# Mutating an antibody Fv against a Parabasalia nitroreductase family protein

The target is a nitroreductase family protein from Parabasalia: MDVLLKRRSVRMFDPNFNIPREDLEKIMTAAQNYPCSYGRQEVDFVVCTNKELLQNLSDQLHHNIPEFEHYLDNRIAELHVKQTIWCDATCVVFLVSNKTKNFHADSKEMNMGEAGMSVIAAAEALGYNTLPVLMPANPAASEFTAKALNIPKEDLGLSIALGKALPEWKDHLQEKEIKSNVKYIE

The starting Fv, numbered sequentially along each chain: VH: EVQLQQSGPELVKPGASVKISCKASGYDFDSSSTNWVKQSHGKSLEWIGDILPMDDIISYNQKFKARATLTVDKSSSTAYMELRSLTSEDSAVYYCVKDYYNFKANYVKDVWGTGTTVTVSS VL: DIVMTQSPASLAVSLGQRATISCRASKSVKFDRFNFLHWYQQKPGQPPKLLIYLGSNLESGVPVRFSGSGSGTDFTLNIHPVEEEDVATYYCQHVYRPPKTFGSGTKLEIK

This is the structural model for those sequences.
């Protein structure tokens, strides 16, 4: 229960922390059990730990897409991250639609959300921090991301940064404001 | 053209609270930080805290953290600073400040609000 | 907290001469190639006005007689030649990390 109640997105990752491969395998095994329509598992996972690839892609998105540029510059000014899209995270899990198994295409976003939350929950349960990021799949960005990963741009979805927060991240935390409502019909 | 319009002067009693507004126009409100700065008469400037709306990032100066709350209303491009448990030492002018960075162009834009005078009288 | 030590507290300069104001940070305020330090001018009854950003960059509309220099922990604001309109209080601020503290200010007067 603590994972769901205490988790907050992290935007200052330790650029020198690498998740052990054994733990990455545990996380991904757990995430593959995400709930999906008809049990078809219509989302695949691409785990990237190539720091140079992540940095180069981040620089391309940051500097070639005008609506990202000033926002990410202000992220640098506030947080002092060098890899701005995933905030210096050393591992990113990209969610990818597998079209050969996706007979219900209008469920794609739902399946992406369910798979993404399964990655988040598994990583947080092992004591790692996470940040969901959709910018790399944005229409303005998807060509760059598709080329860097060698994945068709129409298959790209949510990405999840994984790692450990820097100690300084605590200076930016606040309590989450709950705005949603719960109604019981009995 | 970027403008920051702050709410008007406040006269309050010790122990009360005040909430100051800062409405931004001509600016991408969500992607730049709003800072709050206090200046007591004849004294230096004190940074209270800032808020970056797009990332929901808030930072406070520890001197103010127990008594200050920074919030935003993204739909109206308005930032708020609430200060509680006021004493005479809180009598000051309070500014909002928006920062905008573009490192590729080697350029910073820094816009100060008009200031809100708070007077705490016994 | 990064402490900003600004000197002198007051400065009297003859018209046409050079005013030099120094600001020292207790820790480096440099990240990558950028120095996260700003200089402001404030006249009575007005909000501060940005003069120099990121250590040495002149803000648009600010006269070229203002210049900033330094890196890391030690920064200098120069005004040359000093003119009557430069009578004001000057502040440095680091914007490196919370709290984003200001120097104590330097009042500039004409001799």
């Amino acid at each position: 229960m603590d994972v769901l109640l205490k988790r907050r997105s992290v935007r200052m990752f330790d650029p020198n922390f690498n998740i052990p491969r054994e733990d990455l395998e545990k996380i991904m095994t757990a995430a593959q059990n995400y709930p999906c329509s008809y049990g078809r598992q219509e989302v695949d996972f691409v785990v990237c730990t190539n720091k140079e690839l992540l940095q180069n892609l981040s620089d391309q998105l940051h500097h070639n897409i005008p609506e990202f540029e000033h926002y990410l510059d202000n992220r640098i000014a506030e947080l002092h991250v060098k890899q701005t899209i995933w905030c210096d995270a050393t591992c990113v899990v990209f969610l990818v639609s597998n079209k050969t198994k996706n007979f219900h295409a209008d469920s794609k976003e739902m399946n992406m959300g369910e798979a993404g939350m399964s990655v988040i929950a598994a990583a947080e349960a092992l004591g790692y921090n996470t940040l969901p990021v959709l910018m790399p799949a944005n229409p303005a960005a998807s060509e760059f991301t598709a080329k860097a990963l060698n994945i068709p741009k129409e298959d790209l979805g949510l990405s999840i940064a994984l790692g450990k927060a820097l100690p300084e991240w605590k200076d930016h935390l606040q309590e989450k404001e709950i705005k949603s409502n719960v109604k019981y019909i009995e | 053209e970027v403008q920051l319009q702050q709410s008007g002067p406040e006269l309050v009693k010790p122990g009360a609270s005040v909430k100051i507004s800062c409405k931004a126009s001509g600016y991408d409100f969500d992607s730049s930080s709003t800072n709050w700065v206090k200046q007591s008469h004849g004294k230096s400037l004190e940074w209270i805290g800032d808020i970056l709306p797009m990332d929901d990032i808030i930072s406070y100066n520890q001197k103010f953290k127990a008594r200050a709350t920074l919030t935003v209303d993204k739909s109206s491009s308005t930032a708020y600073m609430e200060l509680r448990s006021l004493t005479s030492e809180d009598s000051a002018v309070y500014y909002c400040v928006k920062d905008y960075y573009n490192f590729k162009a080697n350029y910073v834009k820094d816009v100060w609000g008009t200031g809100t005078t708070v007077t705490v009288s016994s | 907290d990064i402490v900003m030590t600004q000197s002198p507290a007051s400065l009297a300069v003859s018209l046409g001469q050079r005013a030099t104001i120094s600001c020292r940070a207790s820790k480096s305020v440099k990240f990558d190639r950028f120095n996260f330090l700003h200089w402001y001018q404030q006249k009575p009854g007005q909000p501060p006005k940005l003069l120099i950003y990121l250590g040495s960059n002149l803000e648009s509309g600010v006269p070229v007689r203002f210049s900033g220099s330094g890196s890391g922990t030690d920064f200098t604001l120069n005004i040359h030649p000093v003119e009557e309109e430069d009578v004001a209080t000057y502040y440095c601020q680091h914007v490196y990390r919370p709290p984003k503290t200001f120097g104590s200010g330097t009042k500039l007067e004409i001799k």

All structures and binding outcomes here were computed, and none was measured.

## The light-chain CDR1 aromatics

Light F36G removed a ring that lay against target A77 and H80. Predicted affinity was essentially unchanged. Glycine made no lasting contact and light F31 lost touch with target K82, so these contacts apparently counted for little. The starting design remained the template.

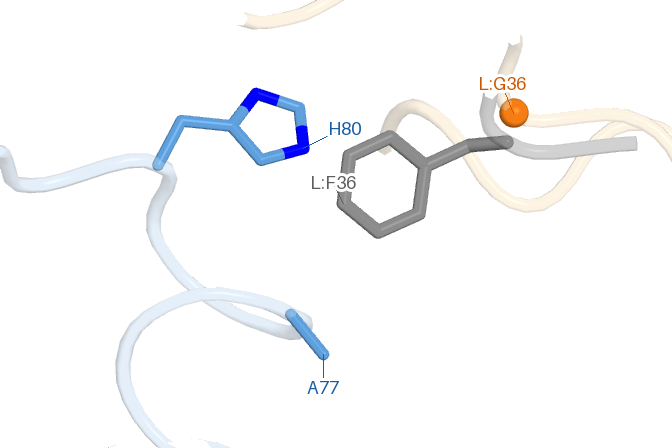
Light F36G near target A77 and H80, with the old side chain in gray, the new in orange and target residues in blue. These views use one predicted model apiece and draw its polar contacts as dashes; the text follows the consensus of the predictions, so the two can differ.

Light F31W enlarged a ring that rested on target I76, H80, V81 and K82. Predicted affinity increased, and this mutant became the template. Tryptophan kept all four neighbors and hydrogen-bonded to the H80 backbone, which phenylalanine's ring cannot do. Light D32 also gained a salt bridge to target K82. Together these probably outweighed the hydrogen bonds that heavy D28 and S31 lost to target H70.

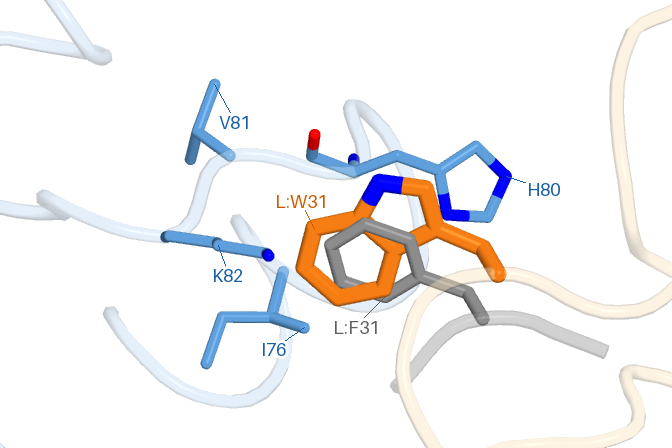
Light F31W with target I76, H80, V81 and K82.

## Heavy CDR3 and its surroundings

Heavy K104R replaced a lysine that touched target E69 and hydrogen-bonded to the backbone of target H63. The score was level with the template's, and lysine stayed. Arginine leaned on H63 and formed a salt bridge with E69 but gave up the backbone bond, perhaps an even trade.

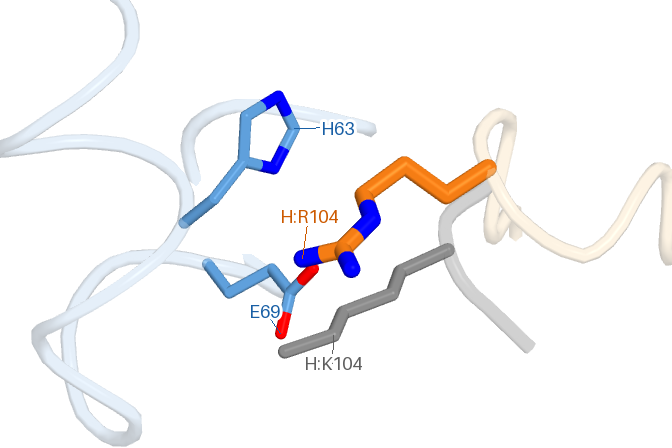
Heavy K104R with target H63 and E69.

Heavy Y100H, heavy F103R and light P98N came together. The tyrosine had touched target H70, the phenylalanine target D73 and I76, and the proline target H172. Predicted affinity decreased sharply, and the mutant was dropped. The complex could not be modelled reliably, so its contacts are unknown. Making several packing residues more polar may have been too much, but none can be singled out.

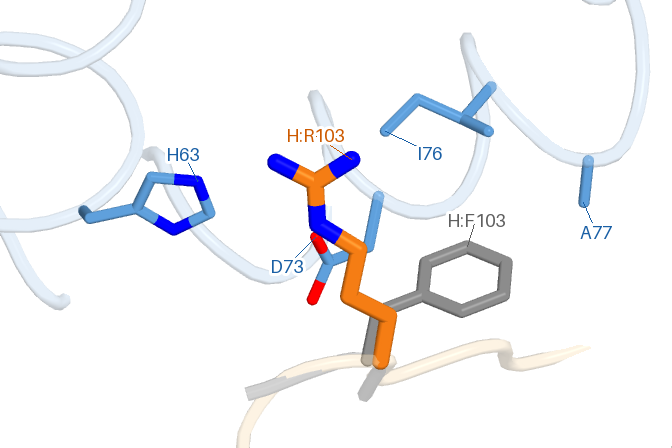
Heavy F103R with target H63, D73, I76 and A77.

Heavy D99T changed an aspartate that only grazed target N74. This mutant was superior by the score and became the template. Threonine was just as marginal a contact, so the contacts do not explain the gain. Removing a charge may have suited the loop's shape or this acidic stretch of the target.

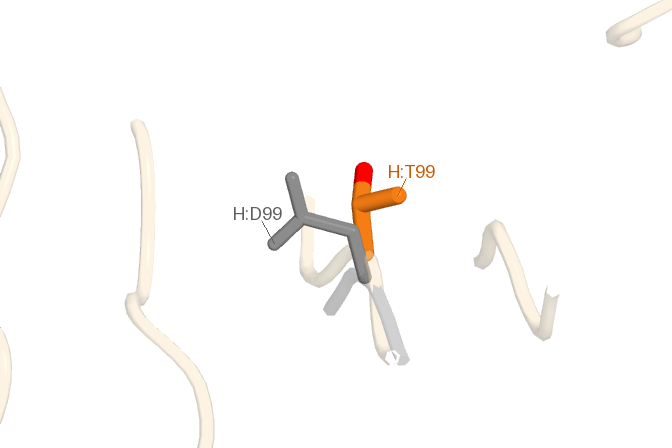
Heavy D99T, with no target residue close enough to draw.

Heavy Y100S shrank a tyrosine that both lay against and hydrogen-bonded to target H70. Predicted affinity held steady, and the template kept tyrosine. Serine preserved a hydrogen bond to H70, while heavy S31 gained a backbone bond to target N74. The ring itself seemed dispensable.

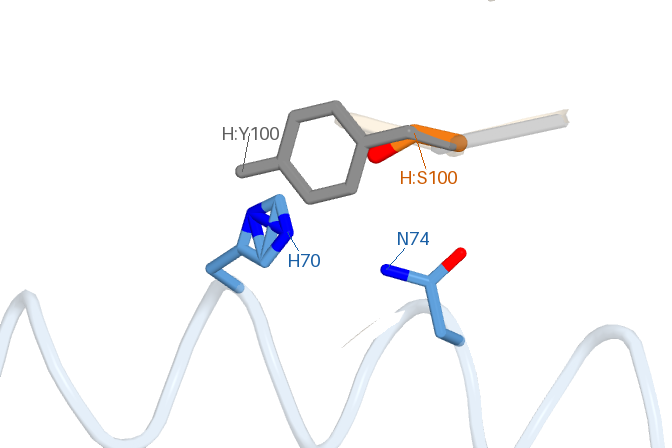
Heavy Y100S with target H70 and N74.

The next mutant combined heavy S33T, I57L and K104R. The serine had hydrogen-bonded to target E78, the isoleucine had touched target L79, W169 and H172, and the lysine had met target H63 and E69. Predicted affinity increased, so all three entered the template.

Threonine hydrogen-bonded to target N74 and sat against E78, while leucine kept the same neighbors. Arginine formed its E69 salt bridge, this time retaining the H63 backbone bond, and heavy Y101 gained a backbone bond to target H70. The richer polar network may have helped, but credit cannot be assigned, and K104R alone had been neutral.

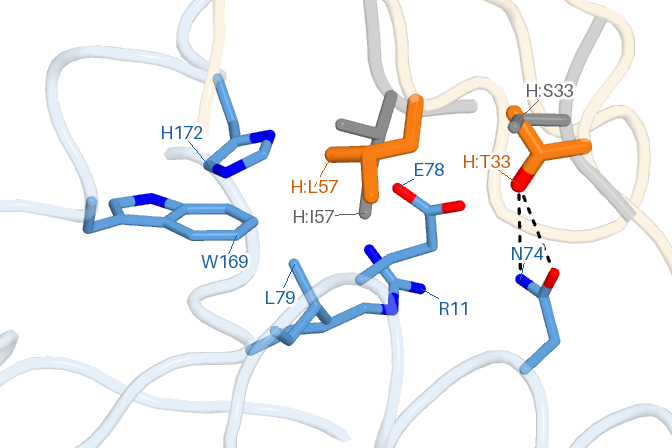
Heavy I57L and S33T with target R11, N74, E78, L79, W169 and H172.

## Around target H80 and K82

Light D32E lengthened the acid paired with target K82. By the score it made no real difference, and aspartate stayed. Glutamate kept both the contact and the salt bridge, suggesting that the flexible lysine could accommodate either length.

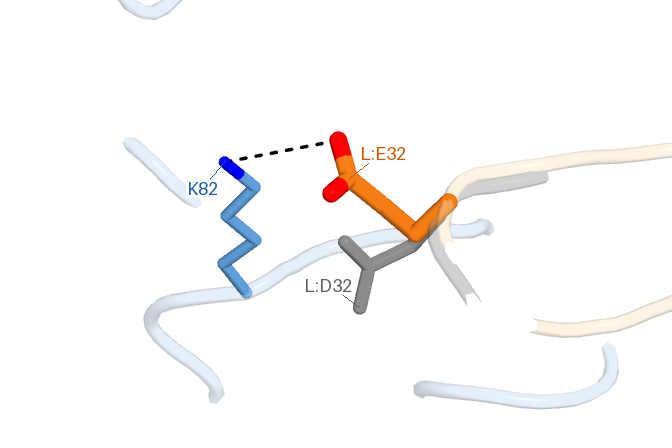
Light D32E with target K82.

Heavy Y101D was combined with light W31L and F36Y. The tyrosine had touched target D73 and A77 and bonded to H70 through its backbone. The tryptophan had covered target I76 and H80 through K82, and the phenylalanine target A77 and H80. The mutant was far inferior by the score and was discarded. No trustworthy binding pose emerged. Losing the large indole and placing an acid near D73 are both plausible causes, but they were not separated.

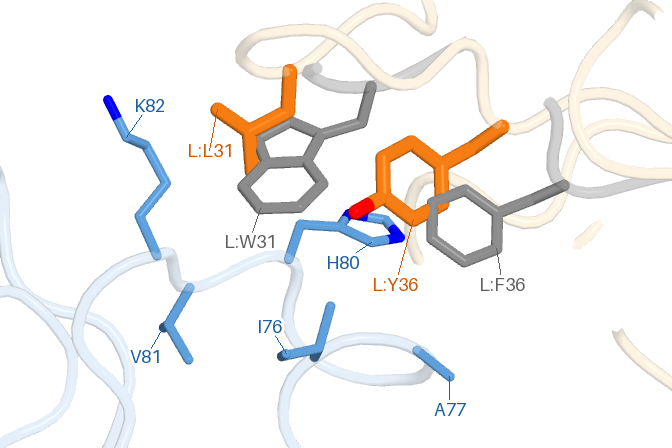
Light W31L and F36Y with target I76, A77, H80, V81 and K82.

## Heavy CDR2 and nearby loops

Heavy D55W, S59R and Y101H were tried together. The aspartate had formed salt bridges with target R11 and R75 and a hydrogen bond with target Y71. The serine had bonded to target H172, and the tyrosine had met target H70, D73 and A77. Predicted affinity decreased, so the template stood.

Tryptophan merely brushed target Q174. Arginine kept a bond to H172 and added a salt bridge to target E78, and histidine retained the tyrosine's contacts. Losing the acid between two target arginines is the likeliest explanation, although it was not tested alone.

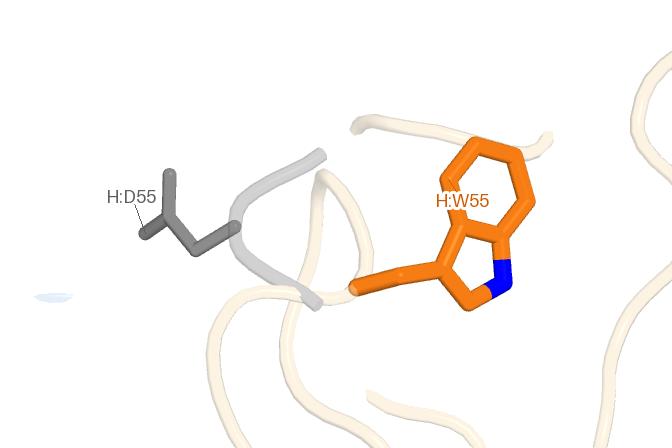
Heavy D55W, with the old binder laid onto the new pose and no target residue close enough to draw.

Heavy D56S, S59H and Y101I changed an aspartate with no stable target contact, the serine bonded to target H172, and the tyrosine beside target H70, D73 and A77. The result was superior by the score and became the template.

Histidine both hydrogen-bonded to H172 and rested against it, whereas the new serine and isoleucine only skimmed target Q174 and D73, respectively. Heavy T33 gained a hydrogen bond to target E78, and heavy D55 a backbone bond to target R11, though heavy L57 left target W169 and H172. A closer fit at heavy 59 may have contributed, but no mutation was isolated.

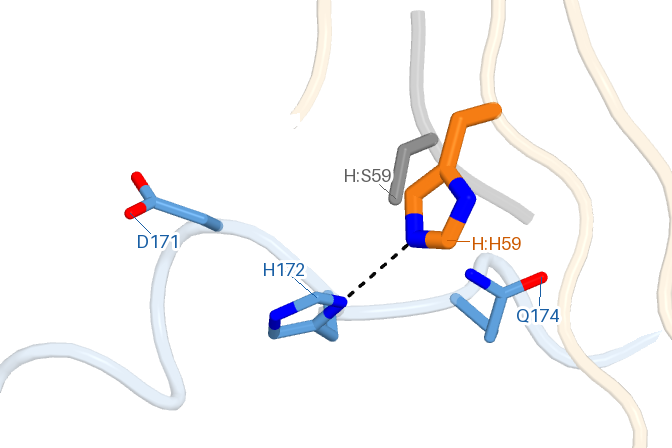
Heavy S59H with target D171, H172 and Q174.

## Light CDR3 and the surrounding rim

Heavy Y27Q and D28E came with light Y96N. Heavy Y27 had rested on target H70, which D28 scarcely reached, and light Y96 had lain against target H80 while bonding to it through the backbone. Predicted affinity decreased, and none was kept. Both new heavy residues made only glancing contact with H70, and asparagine retained just the backbone bond. Removing aromatic packing from two target histidines could account for the loss.

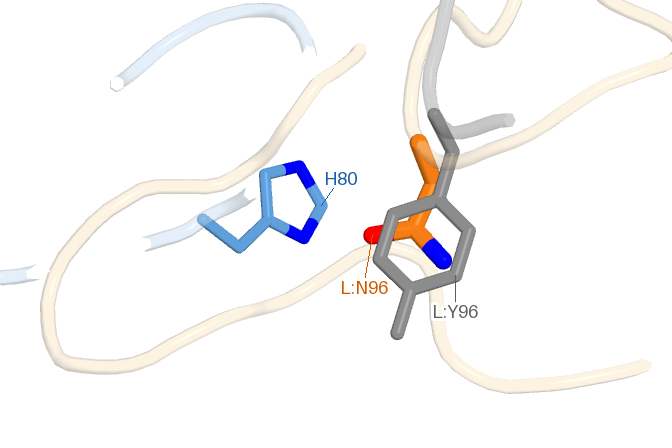
Light Y96N with target H80.

Heavy F103L was joined by light D32E and R97Y. The phenylalanine had covered target D73, I76 and A77, while the aspartate and arginine had formed salt bridges with target K82 and D171, respectively. Predicted affinity decreased greatly, leaving the template in place.

Leucine lost A77 but made a backbone bond to D73, and glutamate kept its bridge. Tyrosine replaced the D171 charge pair with packing and hydrogen bonds to D171 and the target E168 backbone. Heavy T33 also lost contacts with target N74 and E78. Since D32E had been neutral on an earlier template, suspicion falls on the other two mutations.

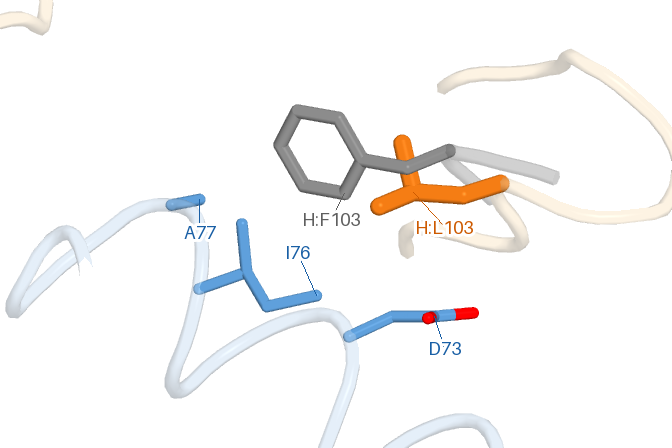
Heavy F103L with target D73, I76 and A77.

Light K100D reversed the charge of a lysine paired with target E78. It was inferior by the score, so lysine stayed. Aspartate found no steady partner. Losing the salt bridge probably hurt, and the new acid may also have been repelled by E78, which already had heavy D50 nearby.

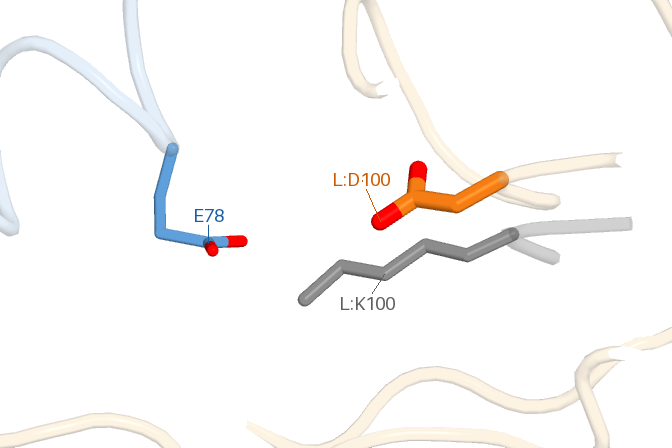
Light K100D with target E78.

Heavy L57M replaced a leucine touching target L79 and Q174. Predicted affinity hardly moved, and leucine was retained. Methionine kept Q174 and traded L79 for target W169, suggesting a tolerant hydrophobic site. Heavy T33 lost its bond to target E78, and heavy D55 its R11 backbone bond and R75 salt bridge, at no evident net cost.

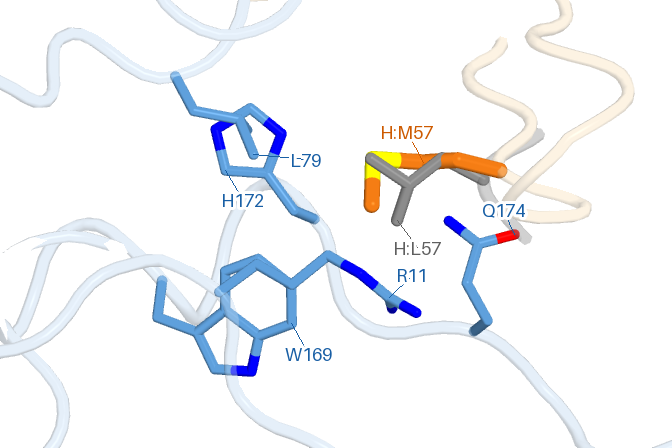
Heavy L57M with target R11, L79, W169, H172 and Q174.

Light D32L removed the charge from the aspartate paired with target K82. Predicted affinity decreased, and the mutation was rejected. Leucine still touched K82 but could not form a salt bridge. The heavy T33 and D55 contacts lost here had also vanished in the neutral L57M mutant, and glutamate had been tolerated at light 32, so the missing charge is the likely cause.

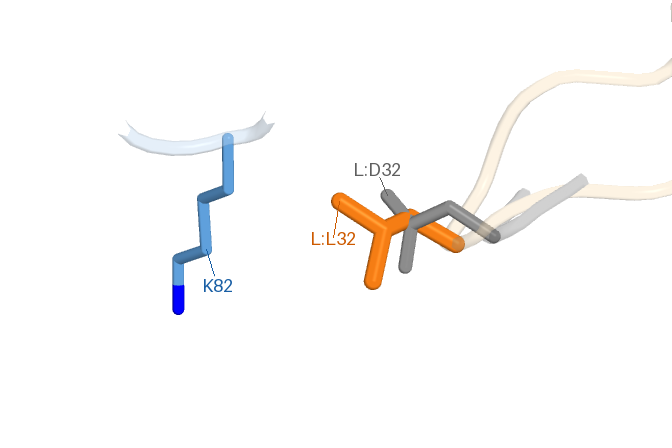
Light D32L with target K82.

## What this target wants

The best design, far superior to the start by the score, carried light F31W and heavy S33T, D56S, I57L, S59H, D99T, Y101I and K104R: VH: EVQLQQSGPELVKPGASVKISCKASGYDFDSSTTNWVKQSHGKSLEWIGDILPMDSLIHYNQKFKARATLTVDKSSSTAYMELRSLTSEDSAVYYCVKTYINFRANYVKDVWGTGTTVTVSS VL: DIVMTQSPASLAVSLGQRATISCRASKSVKWDRFNFLHWYQQKPGQPPKLLIYLGSNLESGVPVRFSGSGSGTDFTLNIHPVEEEDVATYYCQHVYRPPKTFGSGTKLEIK

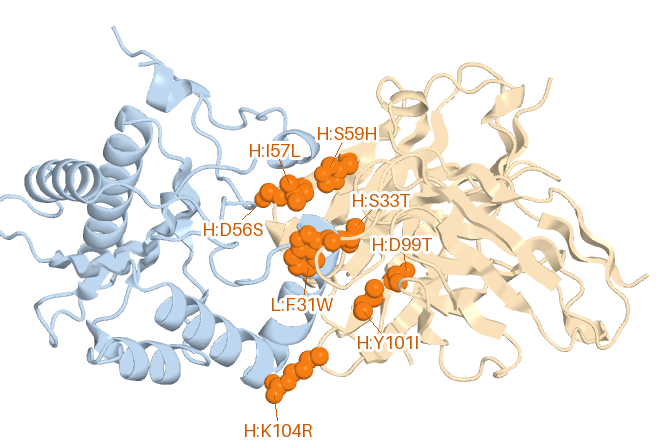
The final complex, with the target in pale blue, the binder in pale orange and side chains that differ from the start as orange spheres.

The predictions most directly favor tryptophan at light 31 against target I76 and H80 through K82, an acid at light 32 for target K82, lysine at light 100 for target E78, and threonine over aspartate at heavy 99.

With less certainty, because the mutations came in groups, they favor aspartate at heavy 55 for target R11 and R75, arginine at light 97 for target D171, threonine at heavy 33 for target N74 and E78, and histidine at heavy 59 for target H172. The same goes for aromatics at heavy 27, heavy 103 and light 96.

Light 36 and heavy 100 tolerated small residues, heavy 57 accepted leucine or methionine, and heavy 104 took either lysine or arginine. The predictions argue against neutralizing or reversing the light-chain charges that face K82 and E78, and against replacing several packing residues with polar ones at once.